The target is a SnoaL-like protein from Azoarcus.

Target sequence: MSSPRIPLAPLAQPKPPTAHPTPDTSSPALPAAVRGYFAAANAQTSAGLENCFAETAVVVDEAYEYRGLEAIRIWRDECGARYQPVVEIRAVEQGSGGVAVTGEVSGTFPGSPAALRYEFSLQRGRIQRLEVRLARNG

Starting binder sequence: QSHYPFGGAFVMAILEGFLKTDSKKEKEKIIKKVRKPYPPEIAEEIIEMLKEEDREEKKKRKKKKQ

In silico complex, binder last:
């Protein structure tokens, strides 16, 4: 089954270097769905989530669960609106069926920046489960 | 489902910074910052959690010193 084509953004335009620091989304160590997740999150959008997440995916954000694309989209939109987070990927750990990412996250929350851990489980190239939690405890 | 849950991981990040701060003055700054981005009801809930965890952390430190 071929992947649905995302309409190409008309990005035939040159992509000049930008002055802002951006997360490294060109890293070959990350699955495409995970790269897409961070790129969209850093752009403060939930567009294209259906290309990153399985339809039955679940996100666990500490004590809260968000099941399915609709709930996950709301979770992303609310976190984006509230904290305006930007993630700089600091570490990637490969695992069976997934990847764990440690990111330095900057945003409008007090105590920014903070280290968060993202544990992705993938099935058929899409995120089936994402768990997010604080990465460092004393 | 509330539109103002805390983004649980971000709330834990706030807590971590709060507990690492030894200064009462700096803790008050964190509390003031919590009130800005949240509706008052949500902000107070977070602040109550911060204070409770701070009390629990101080109890643990006293036990380790003894």
């Amino acid at each position: 089954m071929s992947s649905p084509r995302i309409p190409l953004a008309p990005l035939a335009q040159p992509k000049p270097p930008t002055a802002h620091p951006t997360p490294d989304t060109s890293s070959p160590a990350l699955p495409a769905a995970v790269r897409g997740y961070f790129a969209a999150a850093n752009a403060q959008t939930s567009a294209g989530l259906e290309n990153c997440f399985a339809e039955t995916a679940v996100v666990v954000d500490e004590a809260y669960e968000y099941r399915g694309l609709e709930a996950i989209r709301i979770w992303r939109d609310e976190c984006g609106a509230r904290y305006q987070p930007v993630v700089e990927i600091r570490a990637v750990e490969q695992g069976s069926g997934g990847v764990a990412v440690t990111g330095e996250v900057s945003g409008t929350f007090p105590g920014s920046p903070a280290a968060l851990r993202y544990e992705f489980s993938l099935q058929r190239g899409r995120i089936q489960r994402l768990e997010v939690r604080l990465a460092r405890n004393g | 489902q509330s539109h103002y849950p805390f983004g649980g991981a971000f709330v834990m990040a706030i807590l971590e910074g709060f507990l690492k701060t030894d200064s009462k003055k700096e803790k008050e700054k964190i509390i003031k910052k919590v009130r800005k981005p949240y509706p008052p009801e949500i902000a107070e809930e977070i602040i109550e959690m911060l204070k409770e965890e701070d009390r629990e952390e101080k109890k643990k430190r006293k036990k380790k010193k003894q």

All structures and binding effects here are computed predictions, not experimental findings.

What does A9→L do to the binder? A9, in its first helix, lies against target L116, V132 and R133 and makes a backbone hydrogen bond to D61. Predicted binding is reduced, and the mutation is dropped. The binder can no longer be placed reliably, perhaps because a larger side chain crowds this spot.

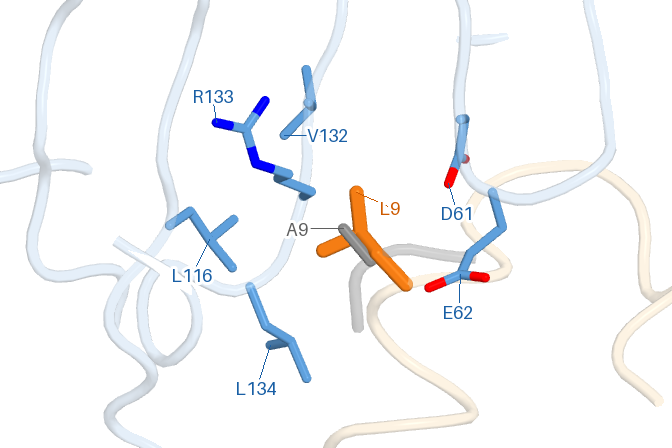
A9→L near target D61, L116, V132 and R133, with the old side chain gray, the new one orange and target residues blue. The close-ups each come from a single predicted structure, whose polar contacts are dashed; the text counts only contacts that most of the models share.

How does F10→Y/I14→M fare? Binder F10 nestles among target C79, Y83, P85, V105, F109 and L116, while I14 meets F109 and P110. The calculation disfavors the pair, so the parent sequence stands. No dependable arrangement emerges. A hydroxyl may be costly in F10's greasy surroundings, but either mutation could be responsible.

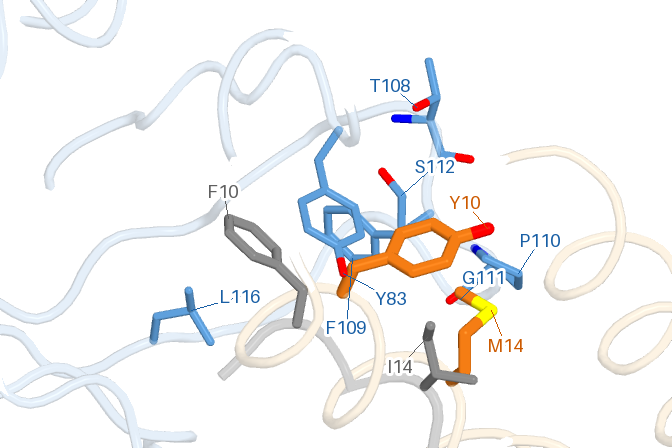
F10→Y/I14→M, overlaid on the parent pose, near target Y83, F109, P110 and L116.

Does Y4→A matter, when this binder loop residue has no lasting contact with the target? Predicted binding is unchanged, and Y4 stays. The alanine reaches target Y64, but the ring appears dispensable.

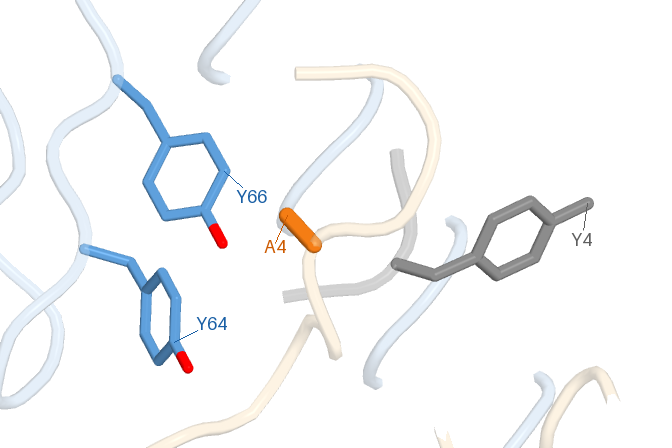
Y4→A beside target Y64 and Y66.

What about Y38→H? This binder loop tyrosine rests on target R82 and Y83 and hydrogen-bonds to Y83. Predicted binding is improved, and H38 enters the parent sequence. The binder shifts, yet histidine keeps the same partners and the hydrogen bond. Its smaller polar ring may fit better, though the contacts alone do not explain the gain.

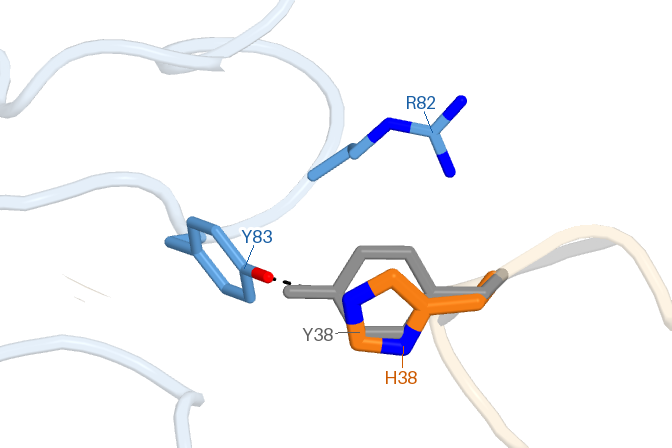
Y38→H beside target R82 and Y83.

Would F6→Y make a difference? Binder F6, in the opening loop, only grazes target Y66, R82 and Y83. The modelled interaction is about as strong as before, and this trial is not carried forward. Tyrosine lies against target Y66, I74, W75 and E78, with a backbone-mediated hydrogen bond to R82, so more contacts need not mean a predicted gain.

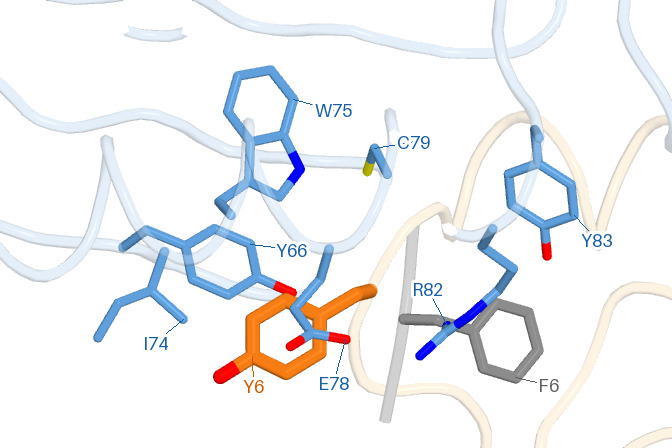
F6→Y with target Y66, I74, W75, E78 and R82.

What follows from F10→P, which replaces the binder ring seated among target C79, Y83, P85, V105, F109 and L116? The predicted loss is large, and F10 stays. The model finds no convincing placement. Proline probably both vacates the hydrophobic pocket and, lacking a backbone NH, disturbs the helix.

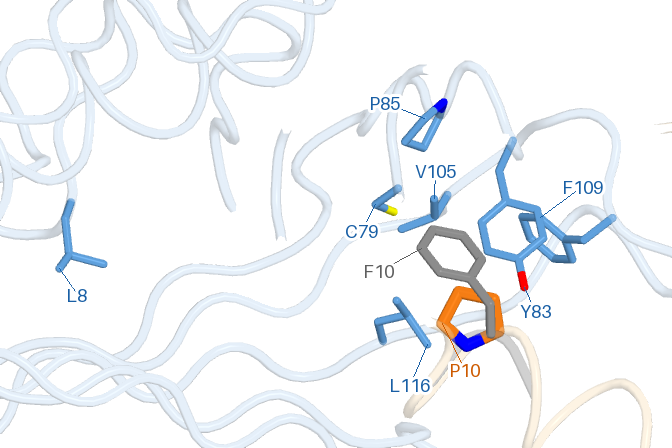
F10→P amid target C79, Y83, P85, V105, F109 and L116.

How does the binder take G7→P/K33→G? Its loop residue G7 brushes target D61, and K33, in the second helix, leans on P110. The pair is predicted to diminish binding and is discarded. Binder P7 reaches target C79 and F6 reaches Y64, but G33 has no stable partner, and the shifted binder loses the A9 contact with target V132 and the I14 contact with F109. A stiffer loop or a loosened second helix could each account for this.

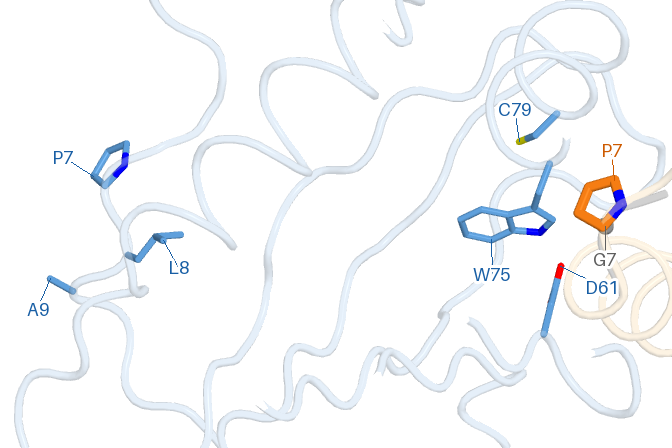
G7→P near target D61, W75 and C79.

What happens with A9→Y/A13→V? Binder A9 sits against target L116, V132 and R133, while A13, a helical turn later, just skims F109, A114 and L134. The modelled interaction gets weaker, so both alanines remain. Y9 keeps the backbone bond to target D61 and touches W75, L116 and V132, and V13 meets F109, G111, A114 and L134. However, binder F10, I14 and E16 lose target V105, F109 and L134, respectively. The added bulk seems to displace the helix, though the blame cannot be divided.

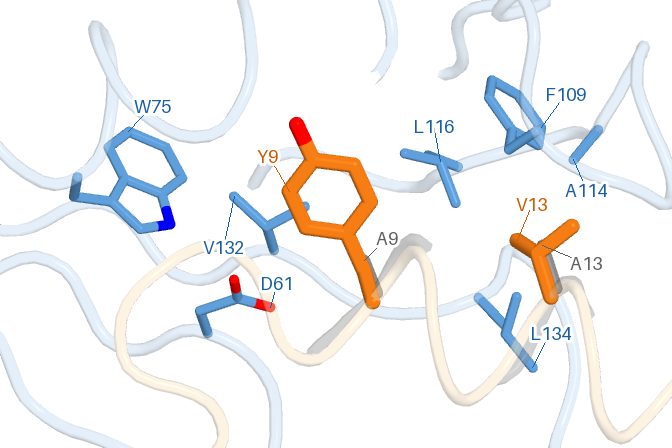
A9→Y/A13→V with target D61, W75, F109, A114, L116 and L134.

And P37→L, where the binder's second helix touches target R82? This mutation is predicted to boost binding and joins the parent sequence. Leucine settles against target Y83 and T108, and as the binder shifts, its K33 gains a hydrogen bond to the backbone of target T108. The longer nonpolar side chain plausibly bridges these surfaces and seats the helix better.

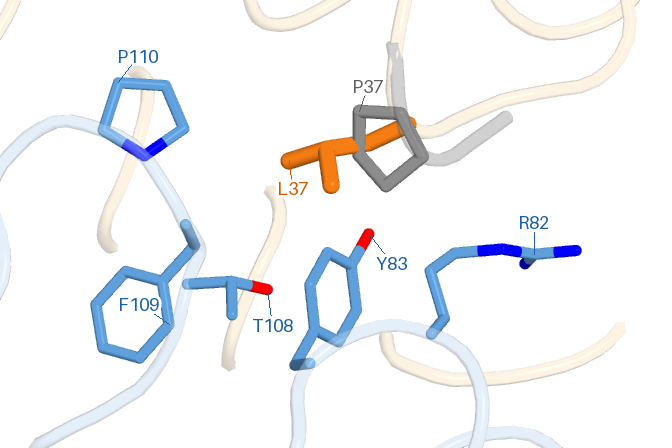
P37→L with target R82, Y83 and T108.

What comes of Q1→M/P5→T? Binder Q1 scarcely meets target Y64, and P5 has a backbone-mediated hydrogen bond with Y66. The calculation shows no clear preference, leaving the parent sequence as it is. M1 finds no regular partner, while T5 contacts target Y66, W75 and E78 and bonds through backbone to R82. Binder F6 trades target E78 for Y64, and G7 loses a backbone bond to D61. The gains and losses may simply cancel.

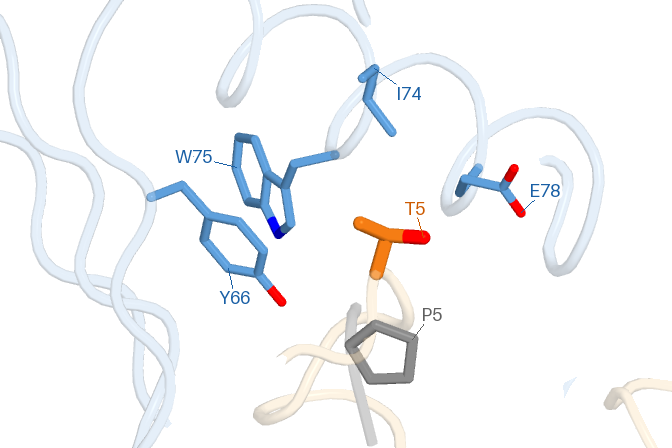
P5→T with target Y66, I74, W75 and E78.

Does K33→R alter anything? The binder's lysine now lies on target P110 and hydrogen-bonds to the T108 backbone. Predicted binding is unchanged, and lysine is retained. Arginine makes both contacts despite a shift in pose, presumably because it too has a long stalk ending in hydrogen-bond donors.

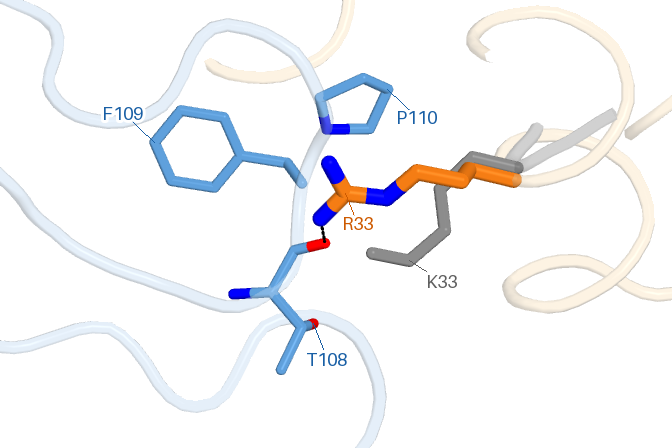
K33→R beside target T108, F109 and P110.

What is the effect of G8→F, at a first-helix binder position whose backbone bonds to target D61? The modelled interaction holds level, and G8 stays. Phenylalanine preserves that bond and adds contact with target E62 and Y64. There seems to be room for a ring, but little reward.

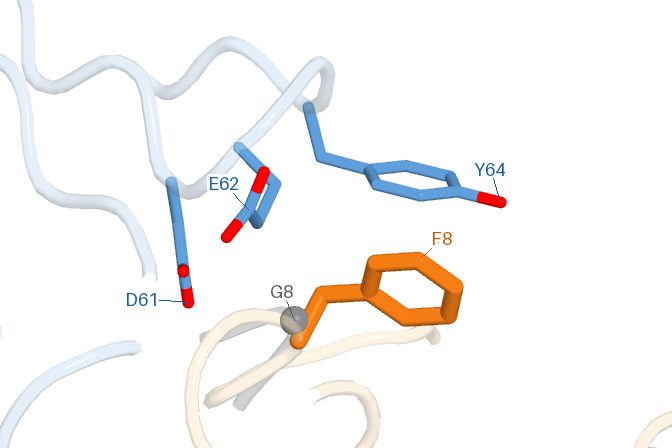
G8→F with target D61, E62 and Y64.

Where does M12→R/H38→I lead? Binder M12 contacts target E62 and L134, while H38 meets R82 and Y83 and hydrogen-bonds to the latter. Predicted binding is sharply reduced, and neither mutation is kept. R12 retains both partners, but I38 touches only Y83, with no hydrogen bond. In the shifted pose, binder A13, V34 and L37 gain contacts, while I30 leaves target P110 and K33 loses its bond to T108. Losing the polar ring may matter, but so may placing a charge beside target L134.

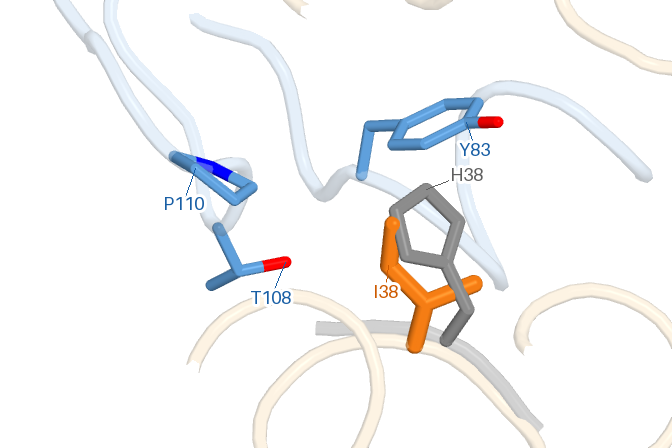
H38→I near target Y83, T108 and P110.

How about F6→Y/G17→A? In the current parent, binder F6 rests on target I74, W75 and E78, and G17, in the first helix, has no consistent target contact. The pair is favored by the calculation and becomes part of the parent sequence. Y6 only grazes target Y83, and A17 lightly touches P110 and G111, so contacts explain little. Alanine may steady the helix, but it was never tried alone, and the neutral F6→Y trial used a different parent.

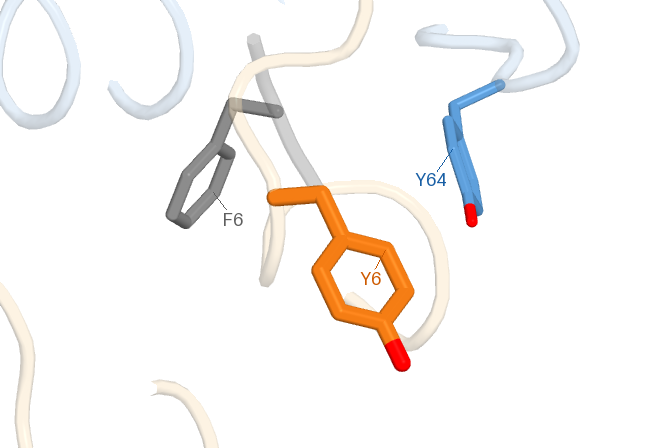
F6→Y near target Y64.

What does I14→Q bring, where the binder's isoleucine covers target F109 and P110? The modelled interaction gets much weaker, so I14 stays. The binder adopts a different pose, with Q14 merely brushing target E78. A polar amide is probably a poor cover for those nonpolar rings.

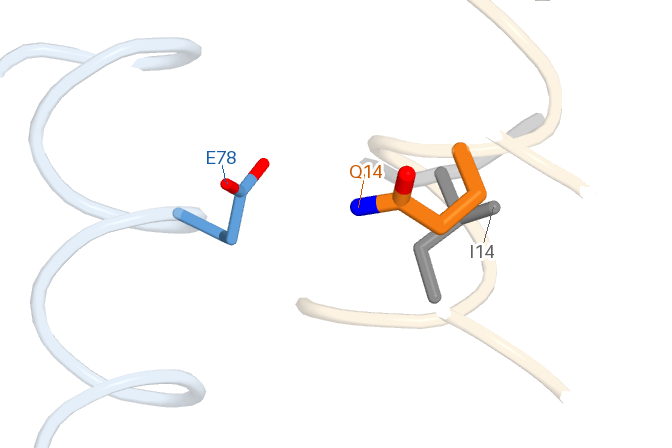
I14→Q near target E78.

What results from F10→A/K33→R? Binder F10 fills the pocket running from target C79 and Y83 to F109 and L116, and K33 engages T108 and P110. The pair is strongly disfavored by the calculation and set aside. No trustworthy placement remains. Since K33→R alone was neutral in an earlier parent, the likelier cause is alanine leaving the pocket empty.

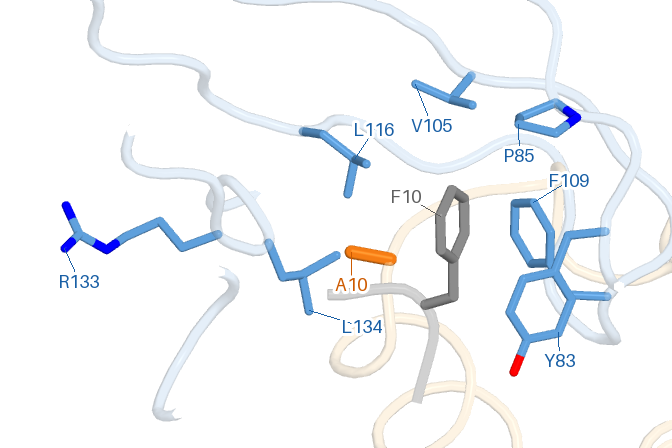
F10→A, overlaid on the parent pose, among target Y83, P85, V105, F109 and L116.

The best design carries F6→Y/G17→A/P37→L/Y38→H. Its predicted binding is greatly improved over the start, and its interface is modelled with confidence.

Final binder sequence: QSHYPYGGAFVMAILEAFLKTDSKKEKEKIIKKVRKLHPPEIAEEIIEMLKEEDREEKKKRKKKKQ

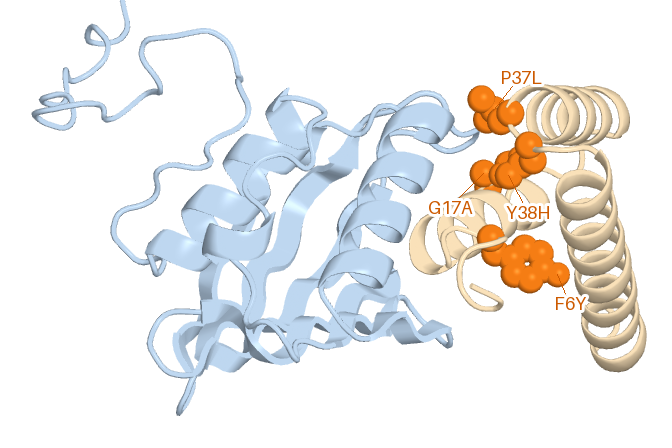
The final complex, with the target pale blue, the binder pale orange and side chains that differ from the start as orange spheres.

What, then, does this target want? The predictions favor a first helix with phenylalanine at 10 in the hydrophobic pocket, isoleucine at 14 over target F109 and P110, and small side chains at 9 and perhaps 13. The backbone at binder positions 8 and 9 bonds to target D61, while M12 and E16 flank target L134.

Further along the binder, they favor lysine or arginine at 33 to reach the target's T108 backbone, leucine at 37 against Y83 and T108, and histidine at 38 hydrogen-bonding to Y83. Binder Y6 and A17 earn a predicted gain together, while positions 1, 4, 5 and 8 tolerate the changes tried. The predictions argue against replacing F10, enlarging A9 or making position 14 polar and, less certainly, against stripping the hydrogen-bonding side chains from 33 and 38.